Student: The target is a DUF3224 domain-containing protein from Vanrija, possibly just one domain of it: MPKVTATYKSHGFTNTPLQLTHGQAALAAGQMEQTFSGDMDGYGVSHFTLLPQDTHKSLFEGVQVFDGVLLGRKGTFASTARGVIVDGVVDTNMVIYEGSGTGELAGIRGSGSSRVTFGQTEGIPMSFEVEFQ

The starting design is a 92-residue minibinder: SRVEKINAFLDEVAKKDLTKLTNKEIKEFKASQLEKLKKALRKEGFSEDLVEYVEKLFKGAIKGVDKNEKKSTAQSFNFMLGHVKLVVKYND

In silico complex, binder last:
């Protein structure tokens, strides 16, 4: 299974509190833009919802879209983007939505991960394991 | 409400245009605002556990100033301020 190793810069951050009609829970919508280098060369955007579990831990779930070249194949794909923020460290897991690939990325499937500490916006590692069907 | 008071402080912090400052000035600004925020959180009765976590997040943001482009630093800091709002709300 081909491995994809990339780094990215993150930018275009937003973080918007959400009002709950019936609940006391804190909730926020987040957004991030990414520029990739390495085995992925292109652009990404993610939208996610953040939910605290305790003072030091928050969950998040959302989606990410990539537009560019992956392992020399030009196209787009979409994935889940979900994980945790624990003590300021963000751990993300991504699962590629089957059927989301376009162009030369048609048939892409797989999963990936990334880890970053709050405050770092450049040289952030991201990896995927992919296959094409 | 005490959440509204903290959010108003954080909104004022977010107005600062960090792209107009040197890295030294950015670090000094973040450190100064951290101390004001810690005092505000304590005045409003929030726990020391929350204060310590907020301090940890700010110290990470200060540490990152020399490692990032200024525009990315400013955007990342504003995202962190939003995360602080979320955690403060959770602790209310």

Where do they meet?

Tutor: Binder helices 3 and 4 lie against target strands and loops, where Phe13, Phe48, Leu50, Pro52 and Phe118 offer nonpolar surface. All structures and binding outcomes here are computed, not measured. Each round edits the reference, the best binder so far.

Student: We begin with S72I, S76E and Y90R. Ser72 touches target Thr121, Ser76 grazes target Phe13, Gly119 and Thr121, and Tyr90 lies along target Pro52 to Asp54. How well does this bind?

Tutor: Probably far less well than the start, which stays the reference. Ile72 and Glu76 add contacts, but Arg90 covers less than the tyrosine, and the binder's Asn68 and Glu69 lose hydrogen bonds. No single edit can be blamed.

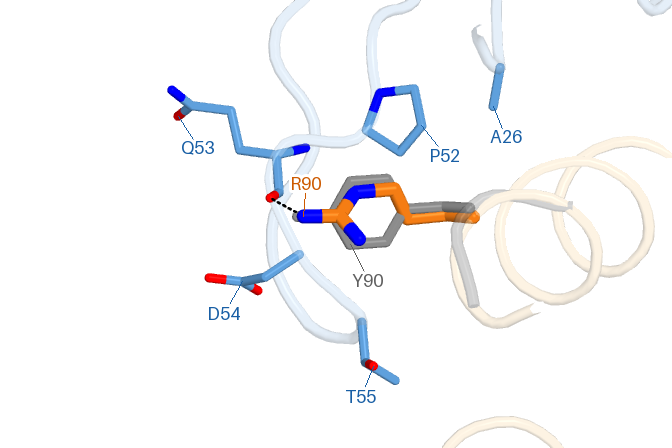
Y90R near target Pro52, Gln53 and Asp54, with the old side chain gray, the new one orange and target residues blue. The close-ups each come from a single predicted structure, whose polar contacts are dashed; the description keeps to bonds found in a majority of the models.

Student: Would it bind better or worse with S76E alone, replacing that lightly touching serine?

Tutor: Better, by prediction, so it becomes the reference. Glu76 rests against target Phe13, Gly119 and Thr121 and hydrogen-bonds to the Gly119 backbone. Its longer reach probably helps.

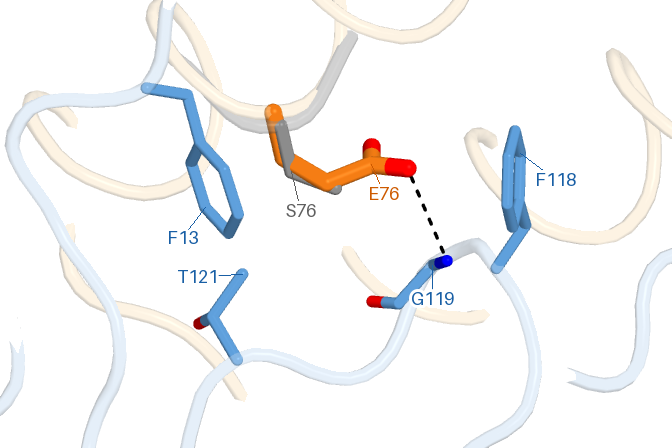
S76E beside target Phe13, Gly119 and Thr121.

Student: Next are G60L, A61D and H83Y. Gly60 and Ala61 skim target Gly119, and His83 touches target Phe118. Are they likely to strengthen binding?

Tutor: Yes, likely, and all three are kept. Leu60 meets target Gly88, Thr117 and Phe118. Tyr83 nestles among target Leu50, Ile85 and Phe118, hydrogen-bonding to Ser58, while Asp61 makes little contact. Fuller nonpolar packing is a plausible reason, though the credit is shared.

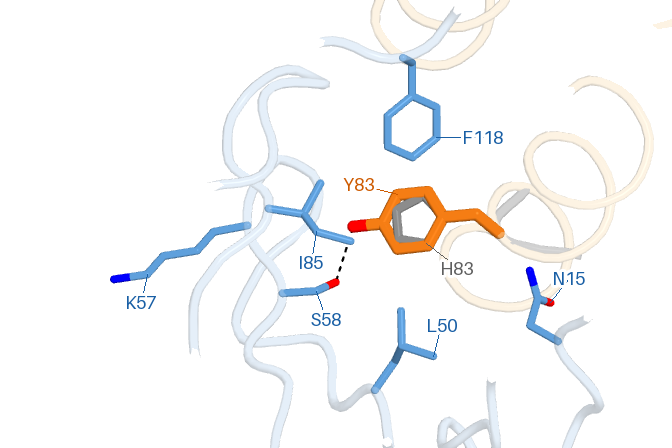
H83Y among target Leu50, Ser58, Ile85 and Phe118.

Student: How does it fare after Q33E, A40K and Q75E? Only Gln75 has a steady contact, a hydrogen bond to target Gly12's backbone.

Tutor: It probably binds about as well, so the reference stands. Glu75 keeps that bond, and the other two stay clear of the target.

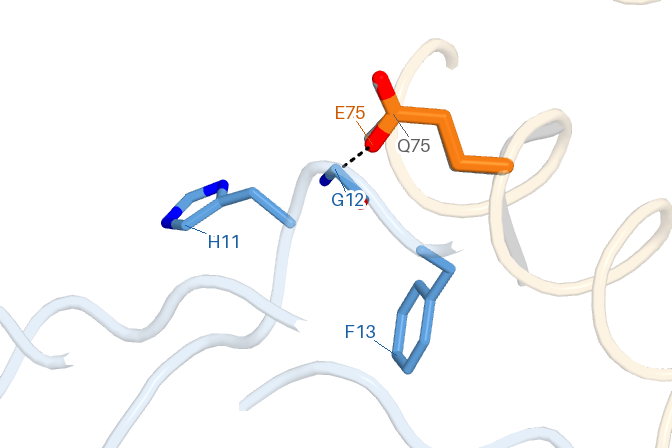
Q75E beside target His11, Gly12 and Phe13.

Student: Better or worse with D61E, E76F and Y90R? Asp61 brushes target Gly119, Glu76 bonds to it, and Tyr90 spans target Ala26 and Pro52 to Asp54.

Tutor: Far worse, the prediction says. Phe76 touches target Phe13 and Phe118, but its ring cannot make the hydrogen bond. Arg90 loses target Ala26, and binder contacts with target Asp87 and Gly88 drop away, so the damage may be spread out.

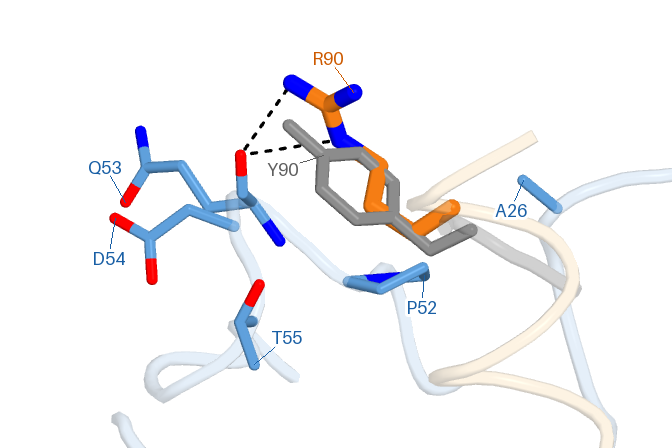
Y90R near target Ala26, Pro52 and Asp54.

Student: Should E76H, F79E and Y90K strengthen binding? Besides the Glu76 and Tyr90 contacts, they affect Phe79, which lies against target Phe13, Thr14, Asn15 and Phe48.

Tutor: No, they probably weaken it. His76 retains the Gly119 bond, but Glu79 holds only target Phe13, and Lys90 only Pro52 and Gln53. Charged chains likely cover these surfaces less well than rings.

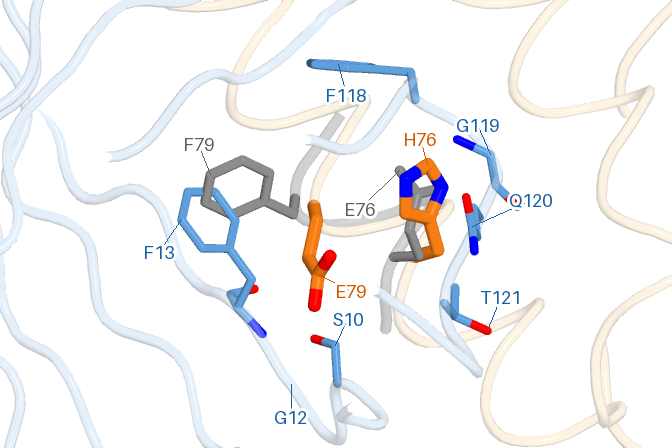
F79E and E76H near target Phe13, Phe118 and Gly119.

Student: How well does it bind after D49E, E76L and F79V? Asp49 hydrogen-bonds to target His56, while Glu76 and Phe79 both touch target Phe13.

Tutor: Probably far less well, and no reliable complex emerges. From chemistry alone, leucine cannot hydrogen-bond through its side chain, and valine lacks phenylalanine's reach.

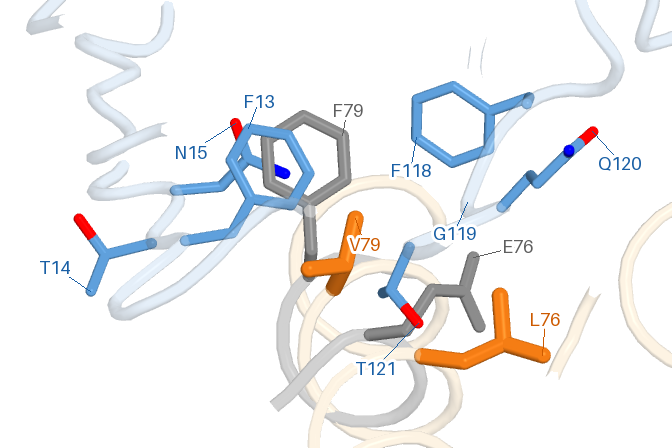
F79V and E76L near target Phe13, Asn15 and Gly119.

Student: Does K39E make it better or worse? Lys39, in helix 2, has no lasting target contact.

Tutor: Neither; binding should be similar. Glu39 also stays off the interface, which likely explains why reversing the charge matters so little. It is not kept.

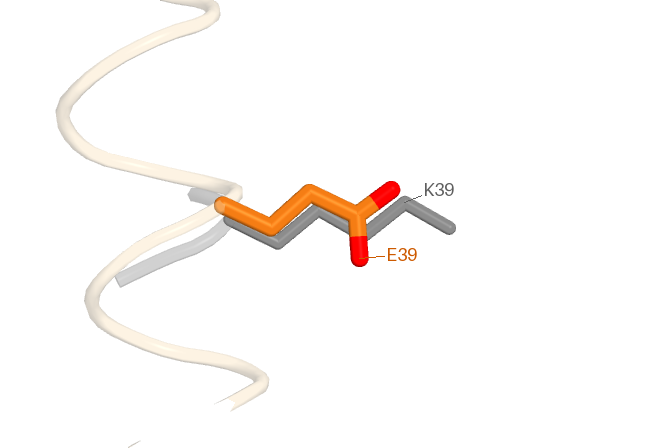
K39E, with no target residue close enough to draw.

Student: Are L60K, F79L and Y83V likely to help? Leu60 and Tyr83 both contact target Phe118, and Phe79 reaches target Phe48.

Tutor: No, predicted binding falls sharply, with no dependable placement. Shrinking both rings and putting a charge beside nonpolar surface could each contribute.

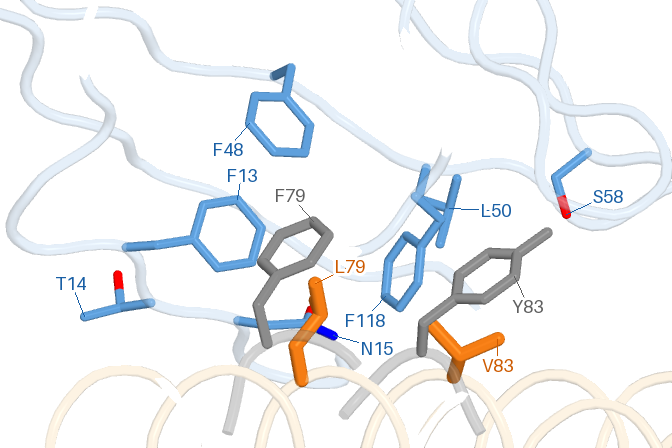
F79L and Y83V near target Phe13, Phe48, Leu50 and Phe118.

Student: How does A40K do alone? Ala40 is away from the interface.

Tutor: Probably about as well as the reference, which stays. Lys40 finds no steady partner on the target either.

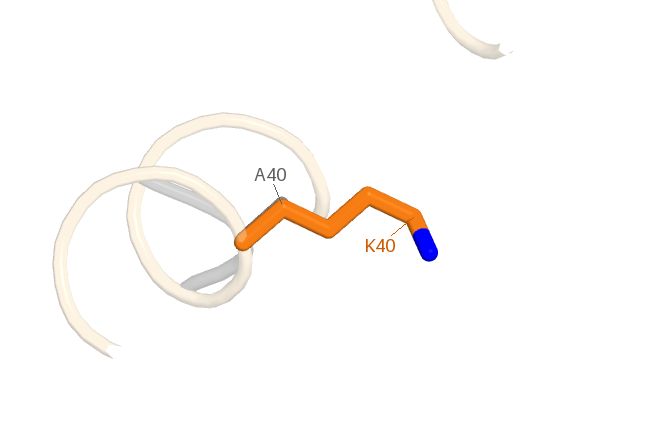
A40K, with no target residue near enough to show.

Student: Better or worse after D61K, M80L and Y83N? Asp61 grazes target Phe118, Met80 and Tyr83 press against it, and Tyr83 bonds to target Ser58.

Tutor: Much worse, apparently, and the modelled arrangement is uncertain. Asparagine is polar but probably too short to replace tyrosine, though the other edits may also matter.

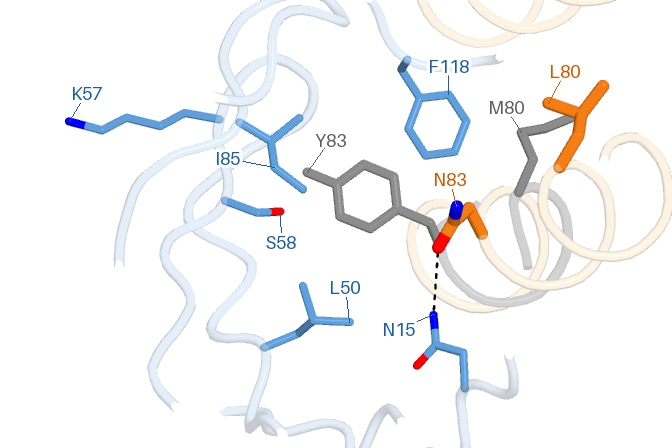
Y83N and M80L near target Leu50, Ser58 and Phe118.

Student: Would L60P, G64A and Y83R strengthen binding? Gly64 just skims target Gly119, while Leu60 and Tyr83 sit against target Phe118.

Tutor: No, they probably weaken it greatly, leaving no trustworthy pose. Proline may disrupt helix 3, and arginine brings charge into largely nonpolar surroundings.

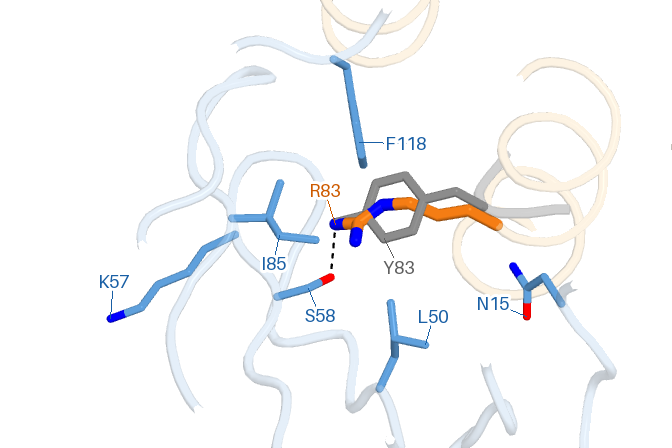
Y83R among target Leu50, Ile85 and Phe118.

Student: What about binding after N68S, L86A and Y90V? Asn68 bonds to target Gly119 and Thr121, Leu86 covers target Ala26 to Ala28, Leu50 and Pro52, and Tyr90 also touches Pro52.

Tutor: It is probably weaker. Ser68 keeps only a bond to target Thr121, Ala86 only Pro52, and Val90 Pro52 and Asp54. The smaller side chains seem to leave gaps.

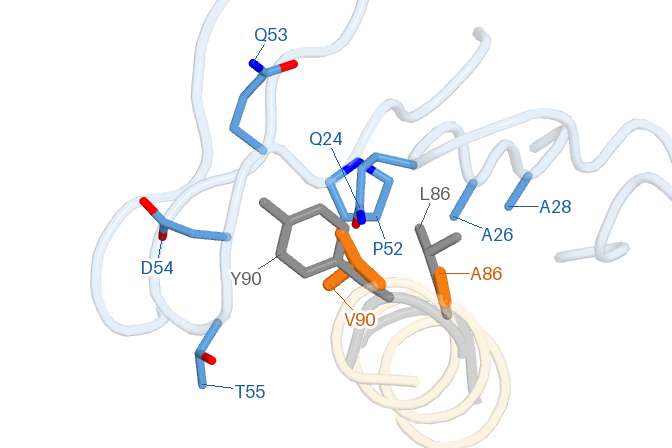
Y90V and L86A near target Ala26, Ala28, Pro52 and Asp54.

Student: Better or worse with N7D? Asn7, in helix 1, brushes target Gln24.

Tutor: Neither; it should bind similarly, and the reference holds. Asp7 loses that faint contact, suggesting it contributes little.

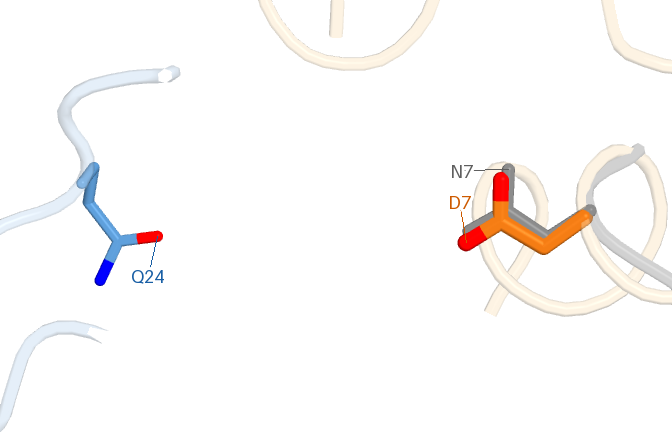
N7D near target Gln24.

Student: Are K56L, E76G and K85R likely to improve binding? Lys56 forms a salt bridge with target Asp87, Glu76 bonds to target Gly119, and Lys85 has no steady partner.

Tutor: No, it is probably far weaker, and the binder cannot be placed with confidence. The edits remove both interacting side chains, and glycine may loosen helix 4.

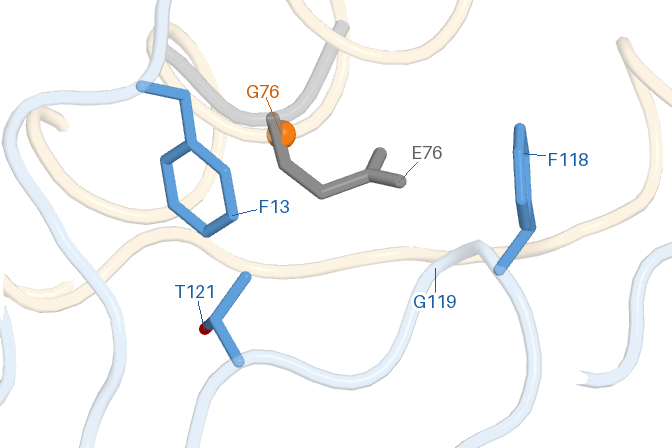
E76G, laid onto the earlier design's pose, near target Phe13, Gly119 and Thr121.

Student: How well does it bind after K67Y? Lys67 hardly reaches target Glu122.

Tutor: Probably about as well, so it is not kept. Tyr67 meets target Gln120, but contacts slip at binder positions 89 to 91, perhaps offsetting that.

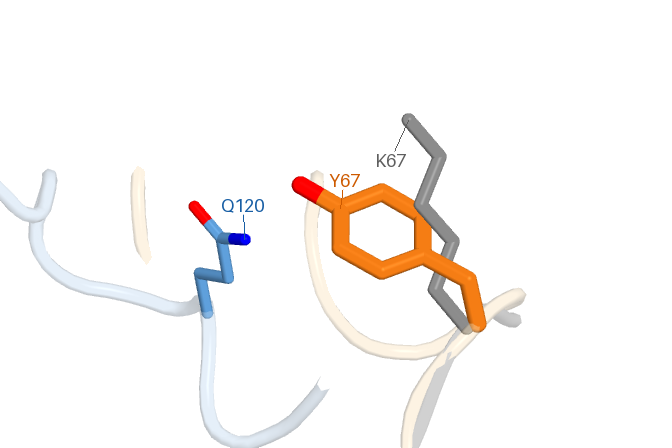
K67Y beside target Gln120.

Student: Better or worse with Q75E, E76S and N91S? The old residues hydrogen-bond to target Gly12, Gly119 and Thr55, respectively.

Tutor: Neither, by prediction, so the reference stays. Both serines lose their bonds, while Glu75 keeps its own and adds target His11. Glu76 thus seems dispensable in this combination, despite its earlier benefit.

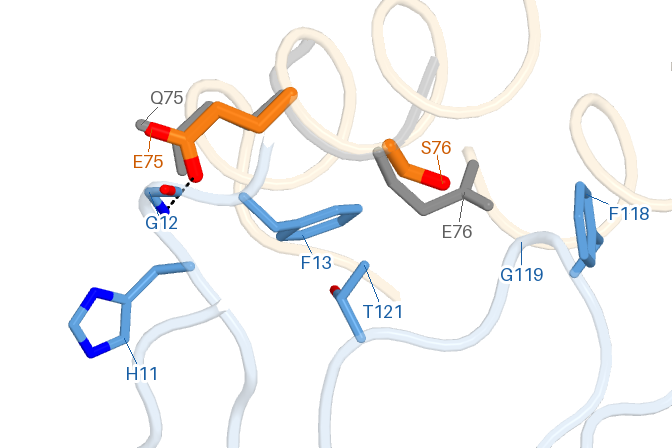
Q75E and E76S near target His11, Gly12 and Gly119.

Student: Should N7D, K30M and D92N strengthen binding? Asn7 grazes target Gln24, and the others have no steady contact.

Tutor: Yes, likely, and this becomes the reference. None of the new residues steadily touches the target. Binder Asp61 gains a hydrogen bond to target Gly119's backbone, but Lys56 loses its salt bridge and Phe79 a backbone bond. The contacts don't clearly explain the gain, and N7D alone looks neutral.

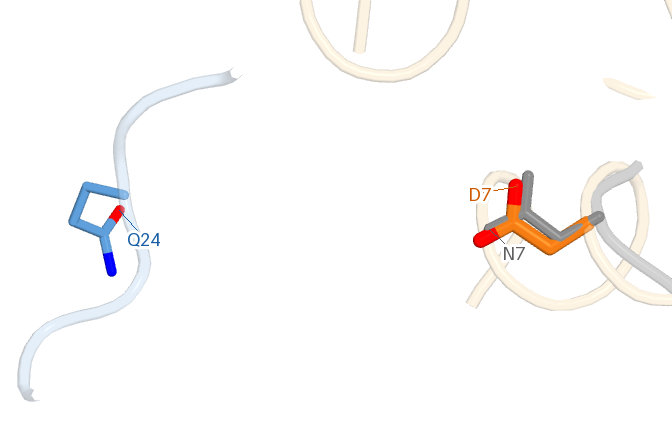
N7D beside target Gln24.

Student: How well does it bind after K56D, L57F and L86H? Lys56 touches target Asp87, Leu57 target Phe118, and Leu86 the target patch around Ala26 and Leu50.

Tutor: Probably far less well. Phe57 still meets Phe118, but Asp56 leaves Asp87, possibly repelled by like charge. His86 retains only target Pro52, suggesting a poor fit to that nonpolar patch.

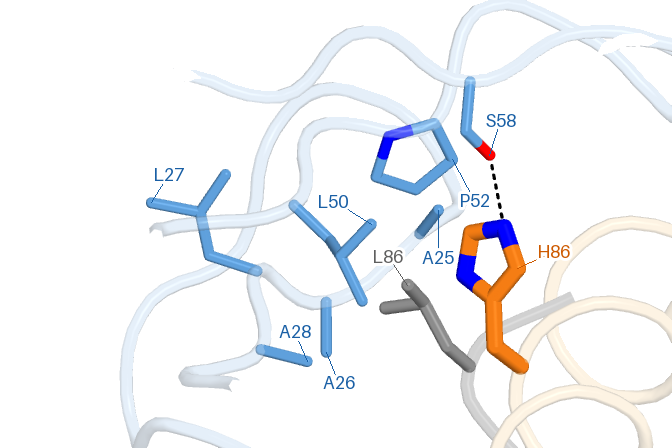
L86H near target Ala26, Leu50 and Pro52.

Student: Which design is best overall?

Tutor: The one carrying N7D, K30M, G60L, A61D, S76E, H83Y and D92N. Its modelled interface is confident, and it is predicted to bind far better than the start: SRVEKIDAFLDEVAKKDLTKLTNKEIKEFMASQLEKLKKALRKEGFSEDLVEYVEKLFKLDIKGVDKNEKKSTAQEFNFMLGYVKLVVKYNN

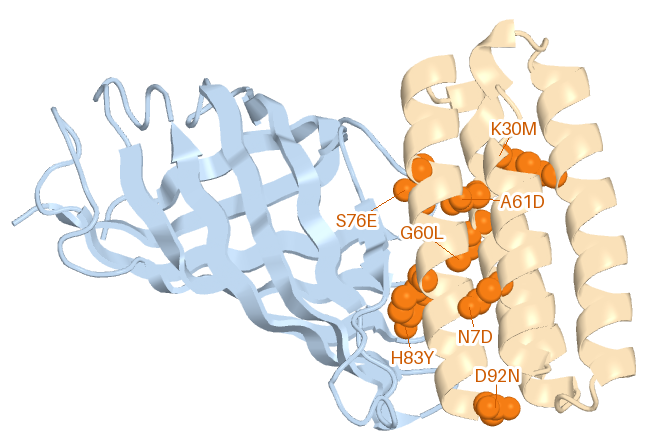
The final complex, target pale blue and binder pale orange, with side chains that differ from the start as orange spheres.

Student: What does this target want from a binder?

Tutor: The predictions favor bulky, largely nonpolar side chains along helices 3 and 4: Leu60 against target Phe118, Phe79 against Phe13 and Phe48, Tyr83 between Leu50 and Phe118 with its hydroxyl reaching Ser58, Leu86 over Ala26 to Ala28, and Tyr90 along Pro52 to Asp54. Polar binder residues suit the target loop around Gly119, notably Asp61, Asn68 and Glu76, although position 76 has some latitude.

They argue against shrinking or charging those bulky residues, putting proline or glycine into the contact helices, or placing an acid opposite target Asp87. Those warnings come from combined edits, so each position's share remains uncertain.